Q: The target is acyl-CoA synthetase from Vibrio, possibly a single domain of it: MKKVTVLATALLLSSTAFASTQLNNSATSITTEGFATQEQAMNAGYTLMDEINQMTSSELAKKLPITAYTVSYNSVEVKDIEMHIEAFSKKRGEVQYRAVVDVDYQYESRDS

The starting antibody Fv, numbered sequentially along each chain, is: VH: QVQLVQSGAEVKKPGSSVKVSCKASGGSLSNYAVSWVRQAPGQGLEYLGEVFPYDGSTNYNKKFKGRVTITADKSTSTAYMELSSLRSEDTAVYYCARDGDSETIQADPFAYWGQGTMVTVSS VL: DVVMTQSPLSLPVTLGQPASISCRSSQSFSLEWRKSFFNWFQQRPGQSPRRLIYKVSNRDSGVPDRFSGSGSGTDFTLKISRVEAEDVGVYYCMQGLHDPYTFGQGTKLEIK

Backbone model:
């Protein structure tokens, strides 16, 4: 299932003057590897957030999940980014921590 | 299947400029990033930058920023790379490459390659 | 810039024998999202480069199944299970996450 709902409405052909531009809202989650401490996980999450926050629109367009047919690379914008820590365990008595970075972003596309 | 056909070999003097073209056939460039990569004789691959023809946005390797300009003409399905202030160290084969057709991952770099254009810079 | 270090740089192999090429990056690619940007290319003598493996382990269209990729973190490997004469060429790893995109130095595979 795609994260971005792209519905191909079967509209009759119209002139190029009527090609529609869509503003899309999308979200993705990026998870770090597991660490022994919450502090280690948090630092890894901050590093990932910094990496994303430093990207230009065109870099984001190439790095974030986008499934639209025609995308304006210079329109991609992060609207919100936040992190939370998950505790998890693969073996009894062994707890690890990972950061989950949630990215909300917008982009403009044209109908495919 | 998309094919990328580049302009012919060039011999240039130091200090001049070269502009290499990359024309797509059997497919379009307008919705896909087009990148440029060079290879000096006997050496490895070096990324120069890219253009996204739909909106004209670019990314340049900072090593070449100020000397490289990458453009595209959507109507002719042609991308261009211009390198100025040429030096002997710029002697290389220059390749264009287009992103792939993946619907699920937008970043799909260097899926199709042109045949390469030899640029020789000599005094 | 992210440095991609290949080993070995020259790889003579007997026909029918396995071959293995290592690539070490100066940045970690252990996350699934980051792994999406790790690739291998093949350049046969006198030819343009050709994408061989994308996303660490996925063979591109038309690539024989004797080629396989693996790795995580900073260490990645390209394996050829049984080398054939057509495999002669130079192999490059490449990262497409951090600008500028960077390639390894290349590994020249030869039949001895």
């Amino acid at each position: 299932m795609k994260k971005v709902t792209v519905l191909a409405t079967a509209l009759l052909l119209s002139s190029t003057a009527f090609a529609s531009t869509q503003l899309n809202n999308s979200a993705t989650s990026i998870t770090t590897e597991g660490f022994a401490t919450q502090e280690q996980a948090m630092n890894a999450g901050y590093t990932l957030m910094d990496e994303i926050n430093q990207m230009t629109s065109s870099e984001l367009a190439k790095k974030l999940p986008i499934t639209a047919y025609t995308v304006s690379y210079n329109s991609v914008e992060v609207k919100d980014i936040e992190m939370h820590i998950e505790a998890f365990s693969k073996k009894r008595g062994e707890v690890q921590y990972r950061a989950v970075v949630d990215v909300d972003y917008q982009y403009e596309s044209r109908d495919s | 299947q998309v094919q990328l056909v580049q302009s012919g070999a060039e011999v240039k003097k130091p200090g001049s400029s070269v502009k290499v073209s990359c024309k797509a056939s059997g497919g379009s460039l307008s919705n896909y990033a087009v990148s440029w990569v060079r290879q000096a004789p006997g050496q490895g691959l070096e990324y120069l930058g890219e253009v996204f023809p739909y909106d004209g946005s670019t990314n340049y390797n900072k090593k070449f920023k100020g000397r490289v300009t990458i453009t595209a003409d959507k109507s002719t399905s042609t991308a261009y790379m211009e390198l100025s202030s040429l030096r002997s160290e710029d002697t290389a084969v220059y390749y264009c490459a287009r992103d792939g057709d993946s619907e699920t991952i937008q970043a799909d770099p260097f899926a199709y390659w042109g045949q390469g254009t030899m640029v020789t810079v000599s005094s | 810039d992210v440095v991609m270090t290949q080993s070995p740089l020259s790889l003579p192999v007997t026909l029918g024998q396995p071959a293995s090429i290592s690539c070490r990056s100066s940045q970690s690619f252990s996350l699934e999202w980051r792994k999406s940007f790790f690739n291998w290319f093949q350049q046969r003598p006198g030819q343009s480069p050709r994408r061989l493996i994308y996303k660490v382990s996925n063979r591109d269209s038309g690539v024989p199944d004797r080629f396989s990729g693996s790795g995580s973190g900073t260490d990645f490997t390209l394996k050829i299970s049984r080398v054939e004469a057509e495999d002669v060429g130079v192999y490059y790893c490449m990262q497409g996450l951090h600008d500028p995109y960077t390639f390894g130095q290349g590994t020249k595979l030869e039949i001895k």

A: All structures and effects on binding here are computed predictions, presumably reasonable guesses but not measurements.

Q: In the first round, does heavy S57A tighten or loosen the modelled complex?

A: Neither; it is about unchanged, so the starting design remains the current lead. Heavy Ser57 only grazes target Ser58 and Tyr73. Alanine does likewise and also brushes target Asn74, suggesting that the hydroxyl contributes little.

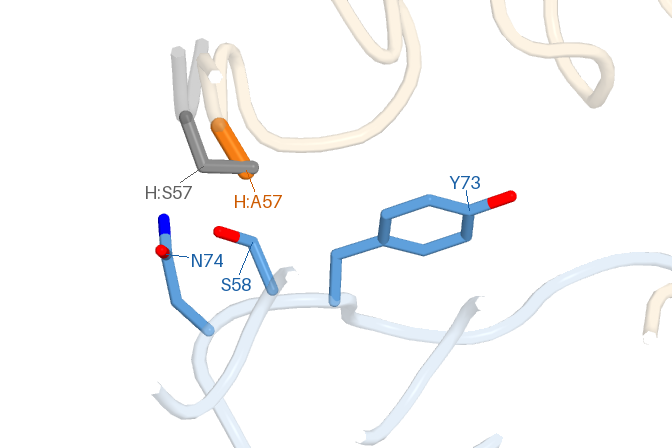
Heavy S57A, with the old side chain gray, the new one orange, and target Ser58, Tyr73 and Asn74 blue. Dashes in these pictures mark polar contacts in a single prediction; the text goes by what most predictions agree on, which may be fewer bonds.

Q: Is heavy T104E likely to gain or lose affinity?

A: Likely neither; predicted affinity holds, and the lead stays. Heavy Thr104 barely reaches target Thr67, and glutamate finds no steady partner for its charge.

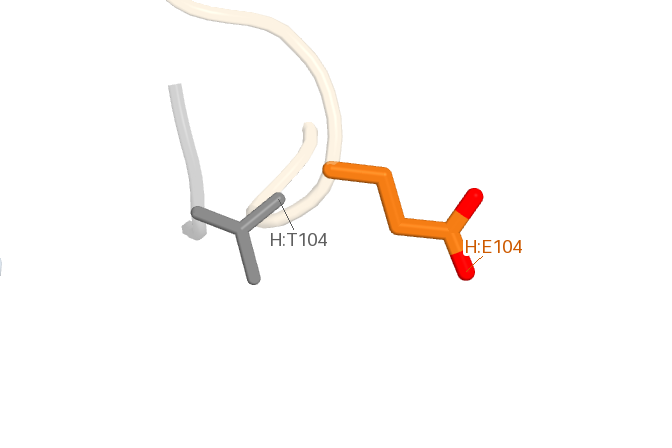
Heavy T104E, with the old binder laid onto the new pose and no target residue close enough to draw.

Q: Does heavy Y54I show enhanced affinity over the current lead?

A: No, predicted affinity is diminished, so tyrosine stays. Heavy Tyr54 lies against target Thr70, Val71, Ser72 and Arg110, hydrogen bonding to the arginine. Isoleucine only skims target Thr70 through Tyr73, and heavy Asp55 loses its hold on target Ser72. The looser fit probably explains the drop.

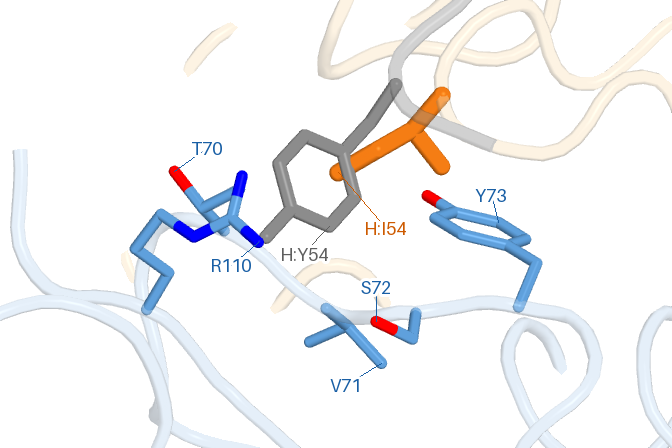
Heavy Y54I beside target Thr70, Val71, Ser72, Tyr73 and Arg110.

Q: Is the binder improved by heavy A33Y?

A: It appears not; predicted binding worsens sharply, and the substitution is dropped. Tyrosine presses against target Lys62 and Tyr73, which heavy Ala33 only brushes. However, heavy Asp99 loses its salt bridge to target Lys62, and heavy Asp55 its hydrogen bond to target Ser72. The ring may crowd out these polar contacts.

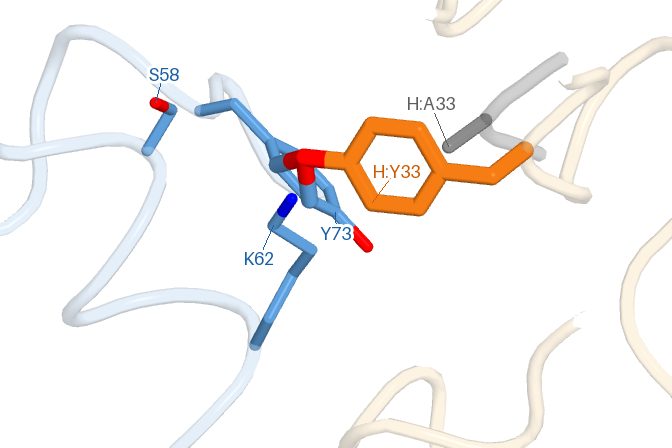
Heavy A33Y beside target Ser58, Lys62 and Tyr73.

Q: What happens to binding with heavy A107Y?

A: It is predicted to go up, making this the current lead. Heavy Ala107 hardly reaches target Lys62, whereas tyrosine rests against it and their backbones hydrogen bond. Heavy Gln106 also gains contact with target Ala61, though light Leu97 loses contact with target Lys63. An aromatic ring suits lysine's long side chain, which may contribute.

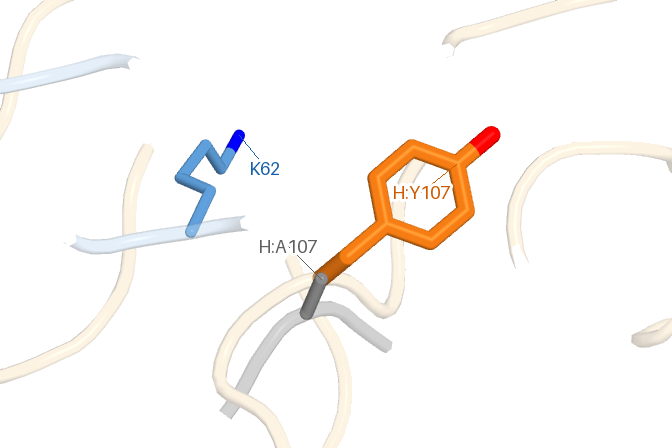
Heavy A107Y beside target Lys62.

Q: Does light L31S tighten or loosen the modelled complex?

A: It tightens it and is carried forward. Light Leu31 contacts target Thr32, Glu33 and Leu48. Serine keeps only Thr32, while light Ser30 settles against target Glu33. Heavy Asp55 loses a hydrogen bond to target Asn74, and heavy Tyr107 its packing against target Lys62. A small polar residue may suit this partly polar patch, but the contacts do not clearly explain the gain.

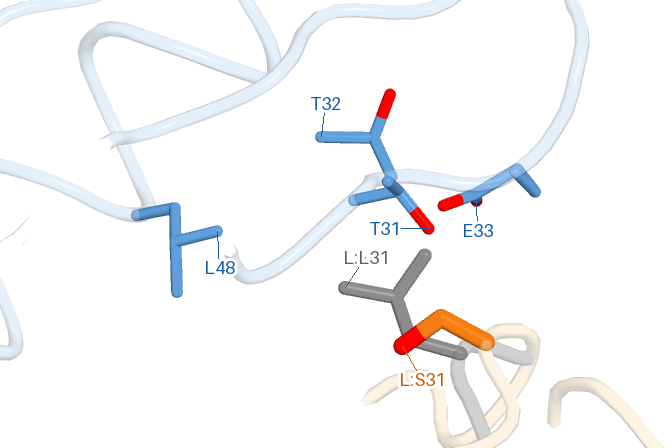
Light L31S beside target Thr31, Thr32, Glu33 and Leu48.

Q: On this new lead, is heavy S57A likely to gain or lose affinity?

A: Likely neither; affinity is expected to hold, and serine stays. Both side chains merely skim target Ser58, Tyr73 and Asn74.

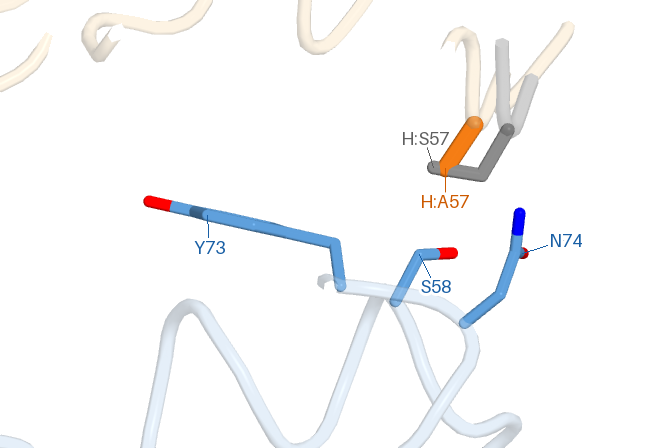
Heavy S57A beside target Ser58, Tyr73 and Asn74.

Q: Does light D99L enhance affinity over the current lead?

A: Yes, predicted affinity is enhanced, and this becomes the lead. Light Asp99 puts a negative charge near target Glu59, whereas neutral leucine nestles against that residue, plausibly relieving repulsion. Hydrogen bonds also appear from heavy Asn31 to target Tyr69, and from heavy Asn59 and the heavy Thr58 backbone to target Ser58.

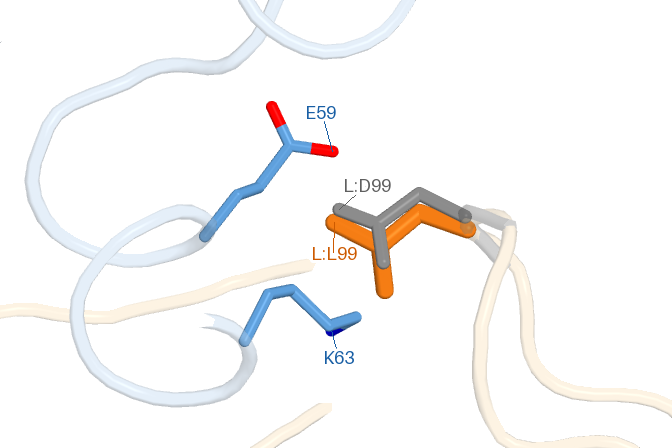
Light D99L beside target Glu59 and Lys63.

Q: Is the binder improved by heavy D55F?

A: It appears not; predicted binding is far worse, so aspartate stays. Heavy Asp55 hydrogen bonds to target Ser72 and the backbone of target Tyr73 and Asn74. A phenylalanine side chain cannot make those bonds, a likely cause, although the variant's pose is too uncertain to describe its contacts.

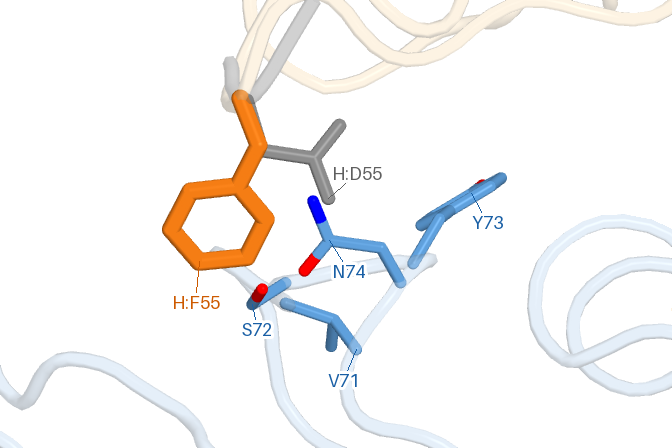
Heavy D55F, laid onto the earlier design's pose, beside target Val71, Ser72, Tyr73 and Asn74.

Q: What happens to binding with heavy S102E?

A: It is predicted to stay put, and the lead is unchanged. Heavy Ser102 only grazes target Met1, and glutamate makes no lasting contact, so little seems at stake.

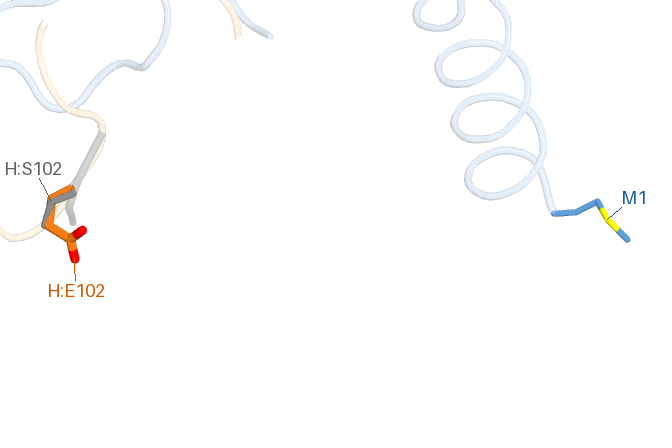
Heavy S102E beside target Met1.

Q: Does heavy D55E tighten or loosen the modelled complex?

A: It loosens it and is set aside. Glutamate lies against target Ser72, Tyr73 and Asn74, but of aspartate's hydrogen bonds it keeps only that to the Tyr73 backbone. Heavy Asn31 also trades its bonds to target Tyr69 and Thr70 for one to Arg110. With charge preserved, the extra length is the likely problem.

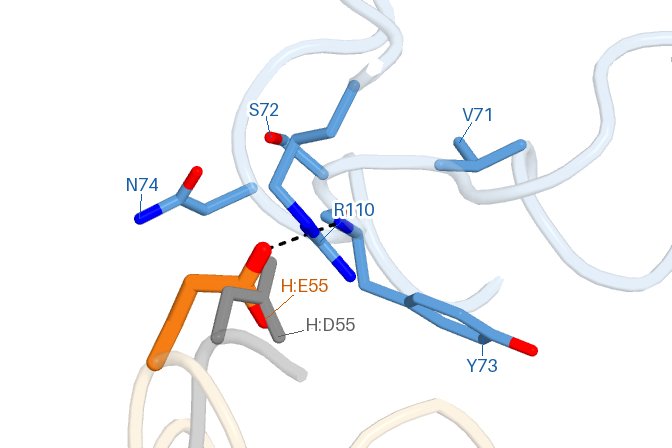
Heavy D55E beside target Val71, Ser72, Tyr73, Asn74 and Arg110.

Q: In the next round, is light S28A likely to gain or lose affinity?

A: It is predicted to lose a great deal, so serine stays. Light Ser28 only brushes target Glu33, and alanine has no steady contact. The pose shifts, breaking heavy-chain hydrogen bonds to target Tyr69 and Ser58 while adding light-chain contacts with target Lys63. The local contacts do not explain so large an effect.

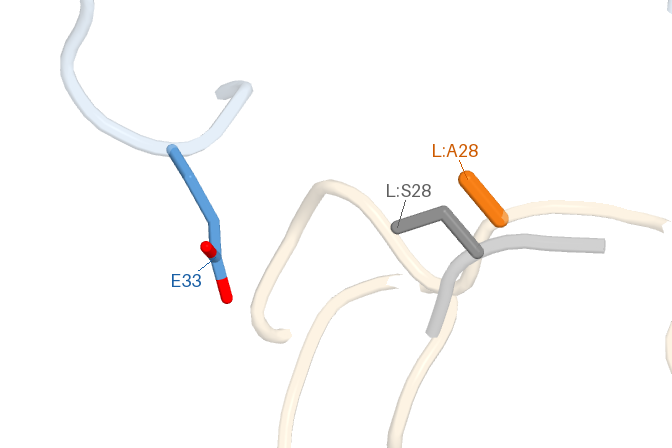
Light S28A beside target Glu33.

Q: Does light H98Q show enhanced affinity over the current lead?

A: No, predicted affinity is greatly diminished, and histidine stays. Light His98 rests against target Glu51, while glutamine only skims target Glu59. Light Trp33 gains contact with target Ile52 and Met55, but heavy-chain bonds to target Tyr69 and Ser58 disappear. Histidine may help seat the wider interface.

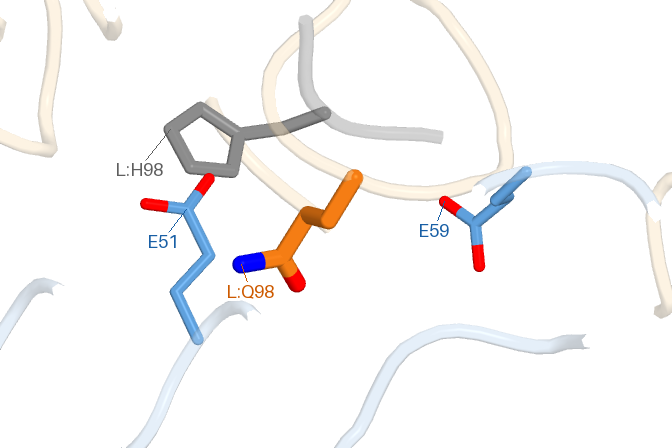
Light H98Q beside target Glu51 and Glu59.

Q: Is the binder improved by light S31D?

A: It appears not; predicted binding is comparable, and the lead keeps serine. Both side chains sit against target Thr32, suggesting that either small polar residue fits. Heavy Asn31 loses its hydrogen bond to target Tyr69 without evident cost.

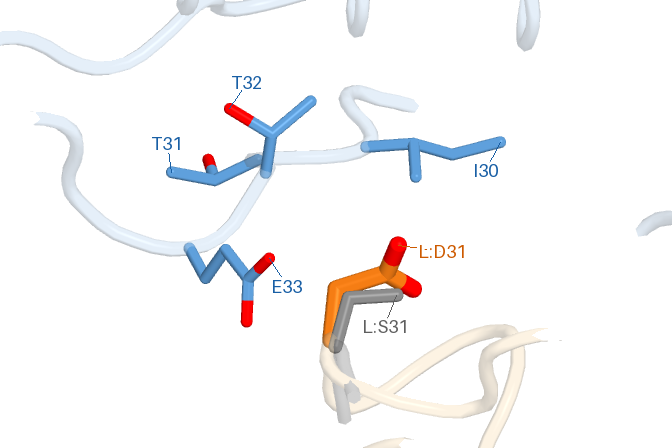
Light S31D beside target Ile30, Thr31, Thr32 and Glu33.

Q: What happens to binding with heavy Y54T?

A: It is expected to stay put, so tyrosine remains. Threonine keeps close contact with target Thr70 and Val71, exchanging Ser72 and Arg110 for Tyr73. Heavy Asn31 shifts its bond with target Thr70 to the backbone, heavy Ser57 bonds to the target Asn74 backbone, and light His98 loses its packing against target Glu51. A closer fit than isoleucine's, plus the new bonds, may offset the missing ring.

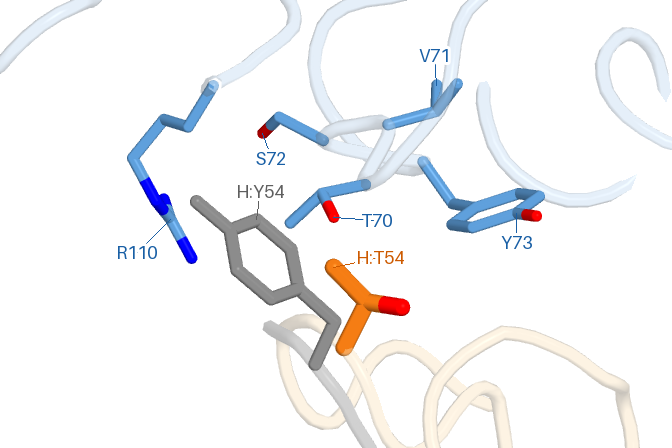
Heavy Y54T beside target Thr70, Val71, Ser72, Tyr73 and Arg110.

Q: Does heavy D99S tighten or loosen the modelled complex?

A: It loosens it, and the substitution is dropped. Heavy Asp99 forms a salt bridge with target Lys62, whereas serine has no stable target contact. Heavy Glu50 gains packing against that lysine, apparently too little to replace the charge pair.

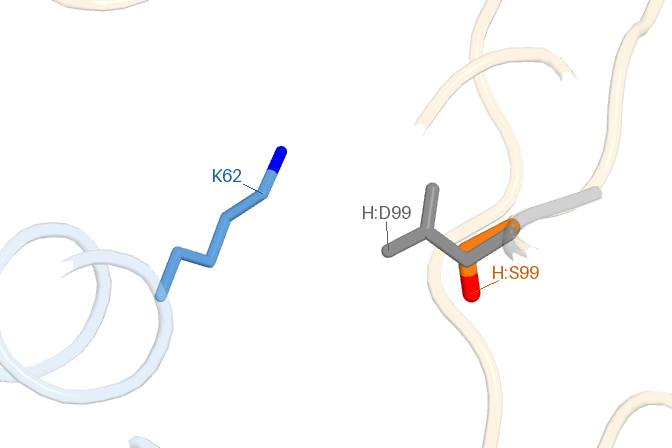
Heavy D99S beside target Lys62.

Q: Is heavy N59W likely to gain or lose affinity?

A: It is predicted to lose heavily, so asparagine stays. Heavy Asn59 hydrogen bonds to both the side chain and backbone of target Ser58; tryptophan finds no steady contact. The pose shifts, heavy Thr58 loses its bond to target Ser58, and light Tyr101 switches from target Lys63 to Lys62. The bulky ring probably cannot reproduce asparagine's compact polar fit.

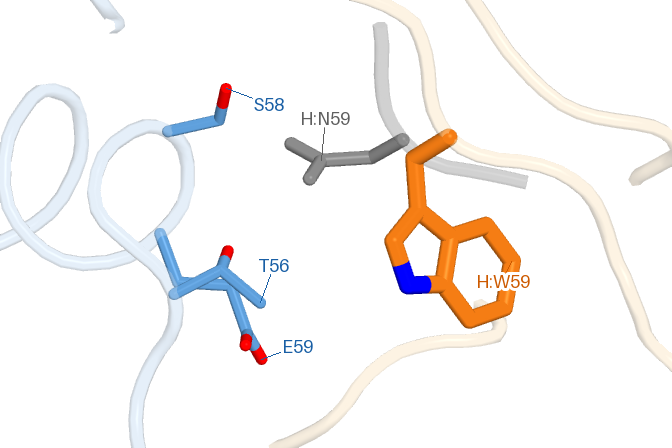
Heavy N59W beside target Thr56, Ser58 and Glu59.

Q: Which design is best overall?

A: The one combining heavy A107Y, light L31S and light D99L. It has a confidently modelled interface and is predicted to bind far better than the start: VH: QVQLVQSGAEVKKPGSSVKVSCKASGGSLSNYAVSWVRQAPGQGLEYLGEVFPYDGSTNYNKKFKGRVTITADKSTSTAYMELSSLRSEDTAVYYCARDGDSETIQYDPFAYWGQGTMVTVSS VL: DVVMTQSPLSLPVTLGQPASISCRSSQSFSSEWRKSFFNWFQQRPGQSPRRLIYKVSNRDSGVPDRFSGSGSGTDFTLKISRVEAEDVGVYYCMQGLHLPYTFGQGTKLEIK

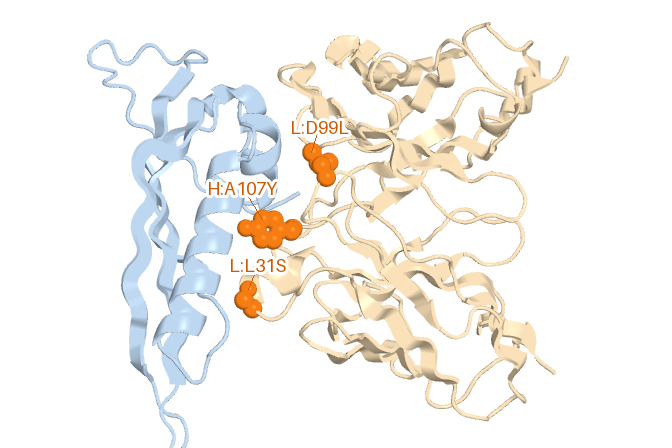
The whole final complex, with the target pale blue, the binder pale orange and side chains that differ from the start as orange spheres.

Q: What does this target want from a binder?

A: The predictions favor acidic and aromatic partners around target Lys62 and Lys63. Heavy Glu50 and Asp99 form salt bridges with the first, light Trp33, Phe37 and Tyr101 engage the second, and heavy Tyr107 lies against both. They also favor neutral leucine over aspartate at light position 99, facing target Glu59, and a small polar residue at light position 31, facing target Thr32.

Short hydrogen-bonding side chains are preferred at heavy Asp55, against target Ser72 through Asn74, and heavy Asn59, against target Ser58. Heavy position 54 appears to need close contact with target Thr70 and Val71, which tyrosine or threonine supplies and isoleucine does not. Light Arg34 and His98 meet target Glu51.

The predictions argue against large rings at heavy positions 33, 55 and 59, lengthening heavy Asp55, or removing the charge of heavy Asp99. They also favor keeping light His98 and Ser28, even though that serine scarcely meets the target.